# Reading a nanobody interface on Jg2784

The starting design was a nanobody of 113 residues, set against the Jg2784 protein from Ditrysia. All structures and binding outcomes here are computer predictions, with no laboratory measurement behind them.

Target sequence: MWRRTAQAELFRQWQGRLEAPSAGQRTIEAIRPVLQQWVKRKHGTLTFHLAQVLSGHGCFGRYLFKVAGREPTEVCHECGCATDTAQHTLADCPKWAESRKALVATVGQDLSLPAVVRAMVGSDRSWEAVVSFCEDVMVQKELAERLREDDVDSNPLRRRRVGRRQLAHNRRLPP

Starting nanobody: DVQLVESGGGLVQPGGSLRLSCAASESTISDYFMAWYRQGPGEQRELVAVIDPQGSTGYADSVKGRFTISRDNAKNMVYLLMSNLRPEDTAVYYCNRLLGGPWGQGTQVTVSS

The two are predicted to dock like this:
């Protein structure tokens, strides 16, 4: 069908523009099929770090570069990967491999957002495993970022903020 | 798409309270993850509080115990009750969908003696 051929070409062009898709877009796509179960679930509490991982609005190189302008690149400071995203942290970053073993043991090998979201909604044990991973990893990433922020030579565009030194970063994005 | 208007900001002394409101129009927000963000002078916009479609909530450590996010789906509203305010809470506060959407103008909160 001629219309389907044109739609396929338009989709490929659209995919090219989204080669670095936001975590929010991927999360919307993952939650939509299970939204009814999400609303009616009898387990699991949304946590701040879980929300950061689901949205990508947290201590991730891509977010810090695109939003803050205070990181010179999107590089993952933990492993050197070119683009530090929520998905990279969840599934791929070798720094978190040990923490990820516990997650994989509970939710399985497929750590794509759709698979993780289905697992979370499906059982309390899976939900808590994901929350525990997010908490453990994000606290450490935030501490490392705070230490880099305190190093006056680490990023000449960054300034230490008065009155916010020593605050926990598990809910705060660096300037 | 959804249109969001923040209100309720103002000047308040340290230790004071404010209630911010987020009025949604054009679309119902009952199925969305909603969040409050803030942006201080010379700072990046940061996530402050989140609420999911079920009503479960999460808070940044800097505001936990002092701020409460809530929603009223019948009125298509989201709220942020801020108490025991501190000078570092001074910022423009924004409401948005956690998973992306257009930004409103925000509402200014200034905590100063």
């Amino acid at each position: 069908m001629w219309r389907r051929t044109a739609q396929a070409e338009l989709f490929r062009q659209w995919q090219g523009r989204l080669e670095a898709p936001s975590a929010g877009q991927r999360t919307i796509e993952a939650i939509r099929p299970v939204l009814q179960q999400w609303v009616k679930r009898k387990h699991g509490t949304l946590t701040f770090h879980l929300a950061q991982v689901l949205s990508g609005h947290g201590c991730f190189g891509r977010y810090l570069f695109k939003v803050a302008g205070r990181e010179p690149t999107e590089v993952c400071h933990e492993c050197g990967c070119a683009t530090d995203t929520a998905q990279h942290t969840l599934a791929d970053c070798p720094k978190w491999a040990e923490s990820r073993k516990a997650l994989v043991a509970t939710v399985g090998q497929d750590l794509s957002l759709p698979a993780v979201v289905r697992a979370m909604v499906g059982s309390d044990r899976s939900w808590e495993a994901v929350v525990s991973f997010c908490e453990d990893v994000m606290v450490q990433k935030e501490l490392a970022e705070r230490l880099r922020e305190d190093d006056v030579d680490s990023n000449p565009l960054r300034r230490r903020r008065v009155g916010r030194r020593q605050l926990a970063h598990n809910r705060r994005l660096p300037p | 798409d959804v249109q969001l208007v923040e209100s309720g900001g103002g000047l308040v002394q340290p230790g004071g309270s404010l209630r911010l409101s987020c009025a949604a129009s054009e679309s119902t927000i009952s199925d969305y993850f909603m969040a409050w963000y803030r942006q201080g002078p010379g700072e990046q916009r940061e996530l402050v509080a989140v609420i999911d479609p079920q009503g479960s909530t999460g808070y940044a450590d800097s505001v936990k115990g002092r701020f409460t996010i809530s929603r009223d789906n019948a009125k298509n509203m989201v709220y942020l009750l801020m108490s025991n305010l501190r000078p570092e809470d001074t910022a423009v506060y924004y409401c948005n969908r956690l998973l992306g959407g257009p930004w409103g103008q925000g509402t200014q909160v200034t905590v100063s003696s």

Numbering runs sequentially along each chain, rather than by an antibody scheme. The nanobody's CDR1 and CDR3 loops lay against helices bearing the target's I28, I31, L35 and S55. CDR2 met the target's W38, R41 and L46, while the framework reached its F48, H57 and Y63. Each trial was compared with the baseline, meaning the best design up to that point.

## Around the target's W38, R41 and L46

Trial 1 made the replacement D52L in CDR2, where the aspartate had hydrogen-bonded to the target's W38 and formed a salt bridge with its R41. Predicted binding was far weaker than the baseline's, and the model could not place the variant reliably. Leucine is similar in size but can make neither interaction, which probably explains the loss.

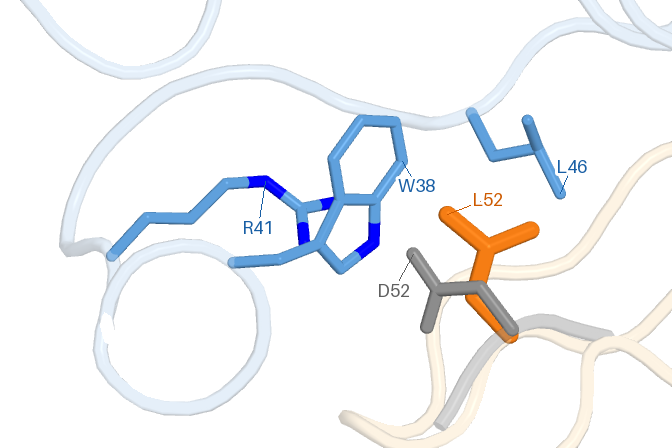
D52L laid onto the earlier pose, with the old side chain gray, the new one orange and the target's W38, R41 and L46 blue. Dashes in these pictures mark polar contacts in a single prediction; a bond that most other predictions lack is treated as absent in the text.

Trial 2 tested F33Q in CDR1, whose ring had rested against the target's I31 and W38. This was a large downgrade to predicted binding, leaving no trustworthy pose. A flexible, polar glutamine is likely a poor substitute for a broad aromatic face on such a greasy patch.

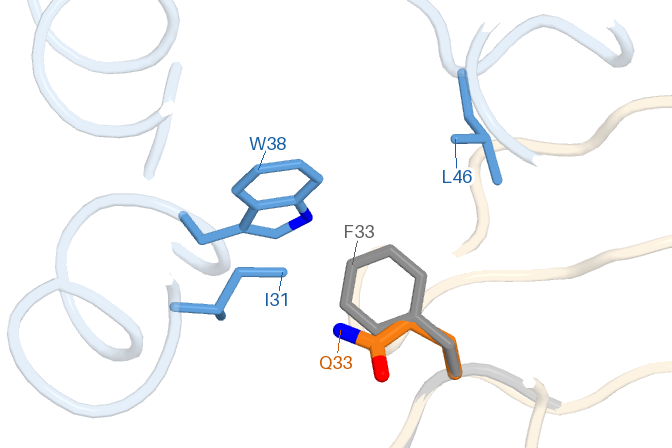
F33Q overlaid on the earlier pose, beside the target's I31, W38 and L46.

Trial 3 introduced S56W at a CDR2 serine that hydrogen-bonded to the backbone of the target's L46. With tryptophan there, computed affinity fell sharply and the nanobody's placement became uncertain. A site so close to the target's main chain may have no room for a large ring.

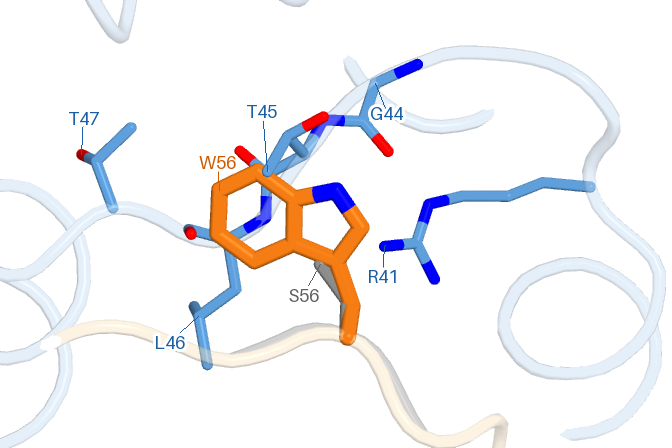
S56W laid onto the earlier pose, near the target's R41, T45 and L46.

Trial 4 paired V50L with Q54L in CDR2. The valine had touched the target's L46 and A51, while the glutamine lay against its V39 and R41 and hydrogen-bonded to their backbone. Putting in both leucines lowered predicted affinity greatly, and no dependable complex emerged. Leucine's side chain cannot donate hydrogen bonds, a plausible problem at 54, but either replacement could have been responsible.

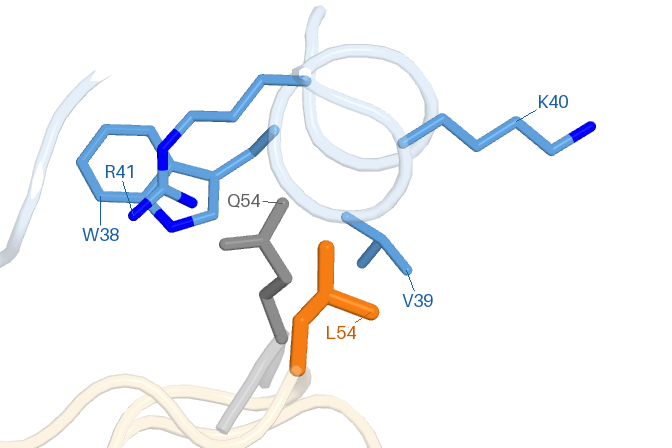
Q54L on the earlier pose, with the target's W38, V39, K40 and R41.

## Across the three loops

Trial 5 combined V50I, G58P and L99M. The binder's V50 sat against the target's L46 and A51, G58 only grazed target residues 46 to 48, and L99 in CDR3 met the target's G24, T27, I28 and S55. This variant's modelled binding was far stronger, and it became the baseline.

The pose shifted. I50 now met the target's F48, P58 settled against its L46, T47 and F48, and M99 touched its I28, I31 and S55. The binder's D52 also gained contact with target L46, although S56 lost its hydrogen bond, and D31 and L98 came away from target L35 and A51, respectively. Better hydrophobic coverage around F48 may have helped, as might proline's stiffness, but no single replacement can take the credit.

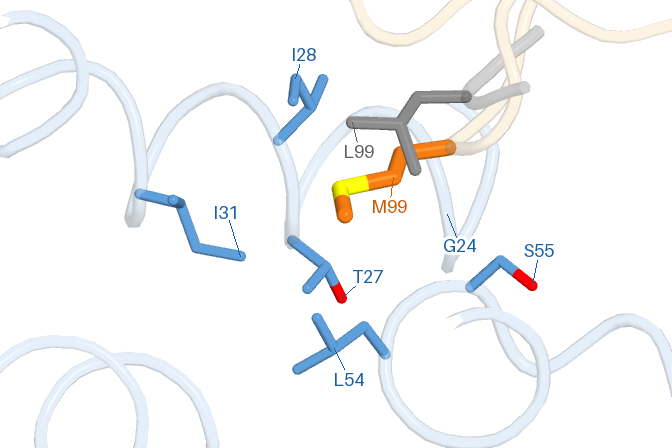
L99M among the target's G24, T27, I28, I31 and S55.

Trial 6 brought together F33V, S56W and Y59G. The phenylalanine had been lying against the target's W38 and L46, the serine just brushed its R41 and L46, and the tyrosine skimmed its F48. The set was a major downgrade to expected binding, with no reliable placement. Lost aromatic surface, crowding at 56 and a looser backbone at 59 could each have contributed.

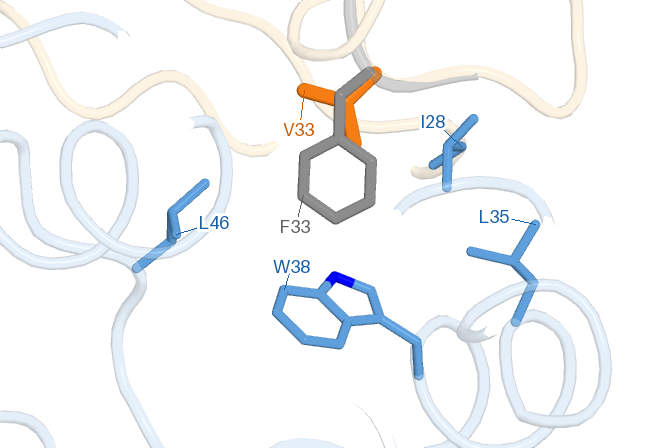
F33V laid onto the earlier pose, facing the target's L35, W38 and L46.

Trial 7 made G100D at a CDR3 glycine that had no consistent contact with the target. Predicted affinity rose, and the replacement was carried forward. In a shifted pose, D100 hydrogen-bonded to the target's H57 and leaned against its V67. The carboxylate apparently gave an idle position a way to reach a polar partner.

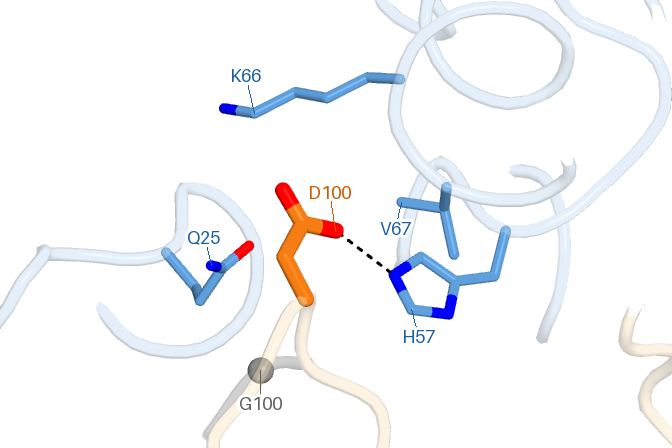
G100D near the target's H57, K66 and V67, with the old binder laid onto the new pose.

## CDR1 and the target's helices

Trial 8 tested D31N with Y32V. In the current baseline, the aspartate touched the target's L35, and the tyrosine lay against its W14 and I28, hydrogen-bonding to W14. With both in place, computed affinity held about steady, so the baseline stayed.

N31 only skimmed the target's L35 and V39, V32 made no lasting contact, and F33 left target L46. Meanwhile, the binder's P53 met target W38 and D100 hydrogen-bonded to the backbone of target A23. Those gains may have offset the losses, and the tyrosine's contacts seemed dispensable in this setting.

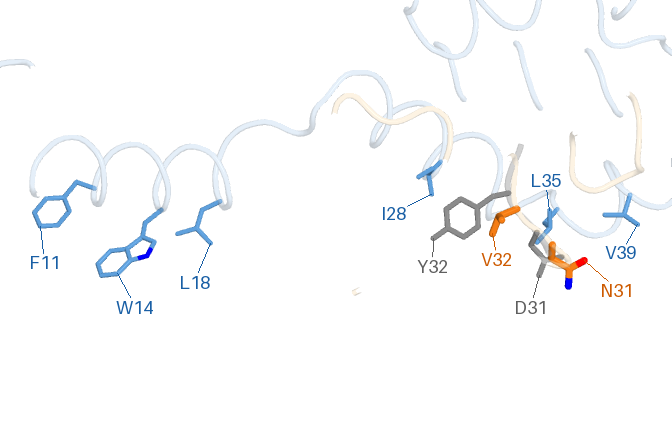
D31N and Y32V alongside the target's W14, I28, L35 and V39.

Trial 9 paired Y32R with F33I, replacing the tyrosine at the target's W14 and I28 and the phenylalanine spanning its I31, W38 and L46. The variant's predicted binding was much weaker than the baseline's.

The pose moved, leaving R32 grazing target L35 and I33 touching only target W38. The binder's D100 picked up target I28, but its Q44, P53 and Q54 lost target R70, L35 and V39, respectively. Since the tyrosine had proved replaceable and F33Q alone had been costly, I suspect the missing ring at 33, though the arginine may share the blame.

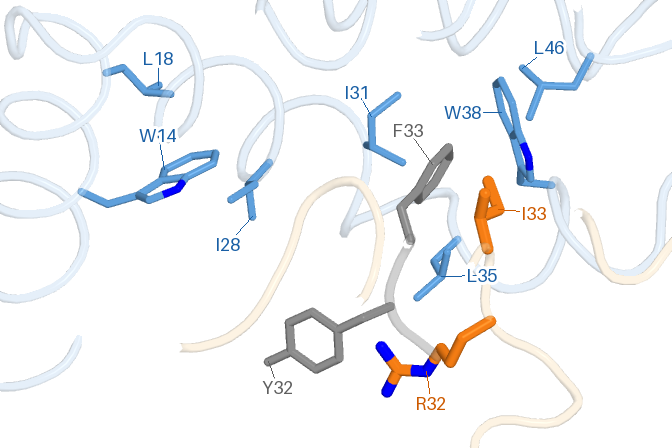
Y32R and F33I with the target's W14, I31, L35, W38 and L46.

## Polar and greasy contacts in the loops

Trial 10 tried D52F, where the aspartate bonded to the target's W38 and R41 and also touched its L46. It was a steep downgrade to modelled binding, and the pose was unreliable. As with leucine, a nonpolar side chain presumably left the target's tryptophan NH and arginine charge without their partner.

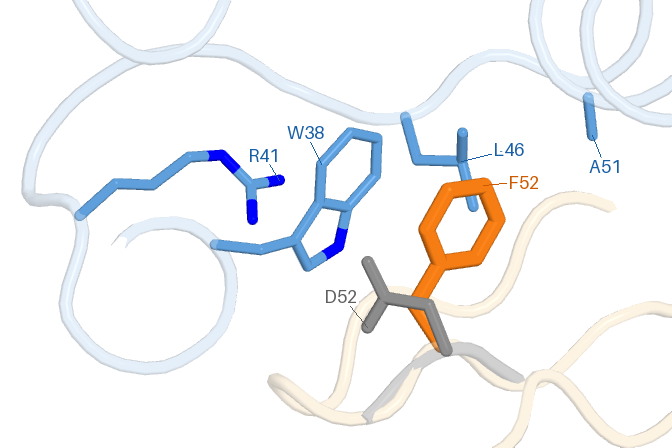
D52F overlaid on the earlier pose, among the target's W38, R41 and L46.

Trial 11 made D100S, exchanging the aspartate that hydrogen-bonded to the target's H57 and touched its V67. Expected affinity fell. S100 merely brushed the target's S22, and the framework's Y37 no longer rested against target H57. Serine can hydrogen-bond too, but it probably lacked the reach or charge that aspartate supplied.

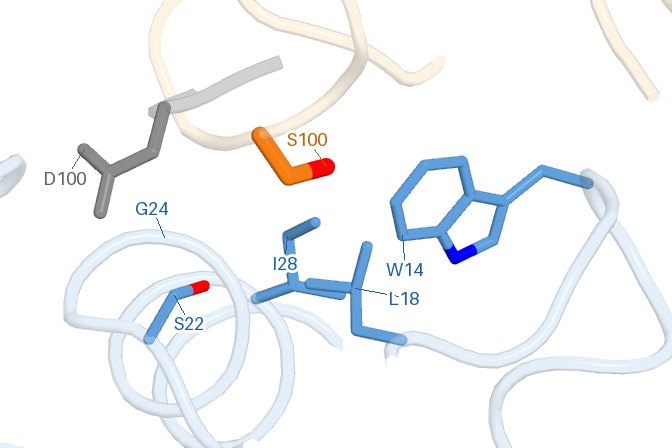
D100S near the target's S22, G24 and I28, with the old binder laid onto the new pose.

Trial 12 introduced L98N at a CDR3 leucine that sat against the target's S55. Putting asparagine there cut predicted affinity heavily, and the model found no convincing arrangement. That modest contact does not explain so large a loss, though burying a polar amide or disturbing the loop might.

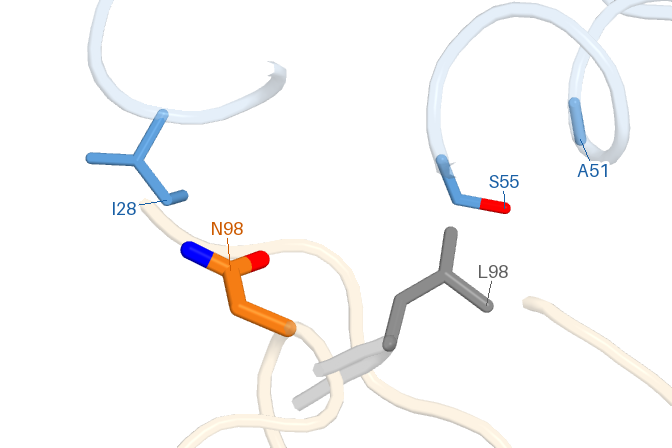
L98N laid onto the earlier pose, beside the target's I28, A51 and S55.

Trial 13 combined D31R, S56R and D100Y. The binder's D31 had touched target L35, S56 had skimmed target R41 and L46, and D100 had engaged target H57 and V67. Computed binding was far weaker than the baseline's, without a credible pose. All three side chains grew, the carboxylate at 100 disappeared, and added positive charge may have repelled the target's R41, but these effects cannot be separated.

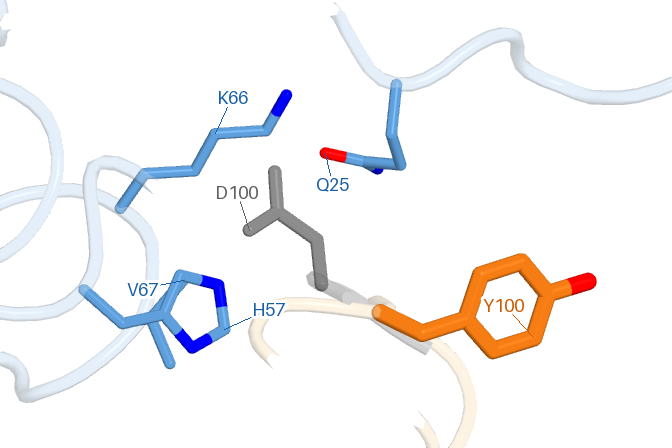
D100Y on the earlier pose, next to the target's H57, K66 and V67.

## The target's stretch from L35 to R41

Trial 14 paired D31L with Q54K. The aspartate lay against the target's L35, while the glutamine touched its V39 and R41 and hydrogen-bonded to R41, including its backbone. The pair was an upgrade to predicted binding and became the baseline.

L31 kept the contact with target L35, now matching one hydrophobic side chain with another. K54 lay along target V39 and R41 and hydrogen-bonded to the backbone of both. Lysine may suit this spot because carbonyls at the end of a helix welcome a positive donor, even with an arginine nearby. Either replacement, or both, could account for the gain.

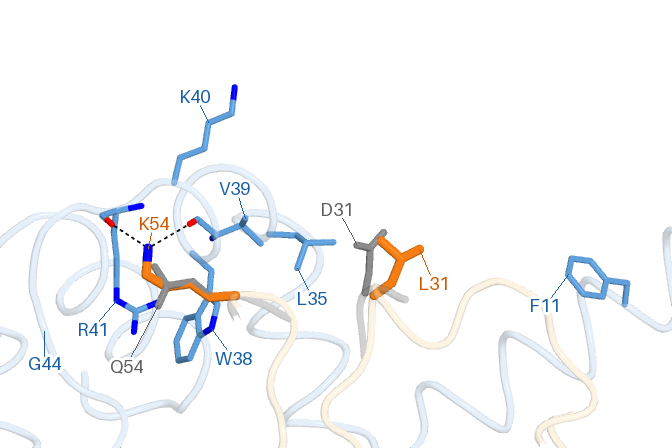
D31L and Q54K against the target's L35, V39, K40 and R41.

Trial 15 tested K54Y, replacing the lysine bonded to the backbone of the target's V39 and R41. Modelled affinity dropped steeply. The pose shifted, and Y54 rested on target W38 and V39 without those hydrogen bonds, while the binder's L31 and F33 lost target L35 and W38, respectively. The rigid ring seemingly could not present a donor as lysine or glutamine had, and may have pushed CDR1 aside.

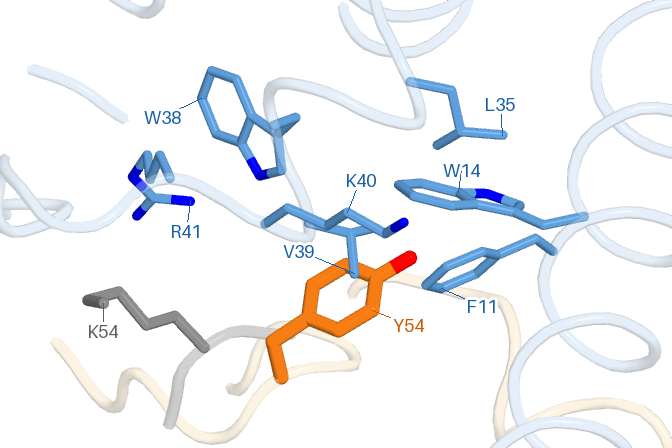
K54Y with the target's L35, W38, V39 and R41.

## What the target wants

The best design came from trial 14 and carried D31L, V50I, Q54K, G58P, L99M and G100D. It had a confidently modelled interface and was predicted to bind far better than the start.

Its sequence: DVQLVESGGGLVQPGGSLRLSCAASESTISLYFMAWYRQGPGEQRELVAIIDPKGSTPYADSVKGRFTISRDNAKNMVYLLMSNLRPEDTAVYYCNRLMDGPWGQGTQVTVSS

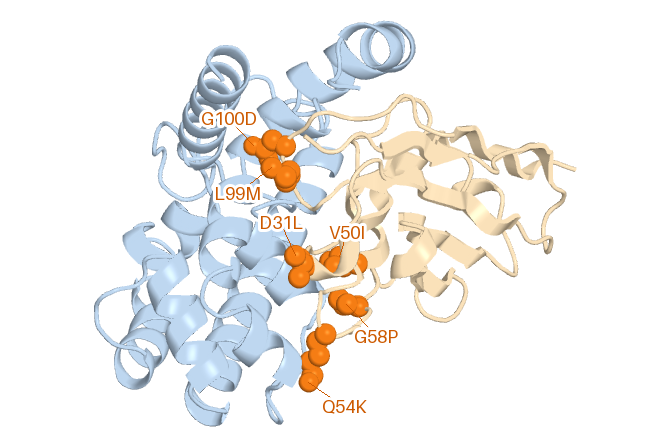
The whole final complex, with the target pale blue, the binder pale orange and side chains that differ from the start as orange spheres.

The predictions favor polar partners at three binder positions. Aspartate at 52 hydrogen-bonded to the target's W38, although its salt bridge to R41 was absent from the best design. A long, flexible donor at 54 reached the backbone of target V39 and R41. Aspartate at 100 engaged target H57 and, in the best design, formed a salt bridge with target R62, beside the framework's hydrogen bonds from Y37 and R45 to target H57 and Y63.

Elsewhere they favor hydrophobic side chains: phenylalanine at 33 against the target's I31 and W38, and leucine at 98 against its S55. The binder's I50 and P58 at target F48, M99 at target I28 and L31 at target L35 fit this picture, though each arrived with other replacements. The predictions argue against giving up the ring at 33, making 52 nonpolar or 98 polar, putting a bulky residue at 56 or an aromatic one at 54, and trimming 100 to serine or glycine.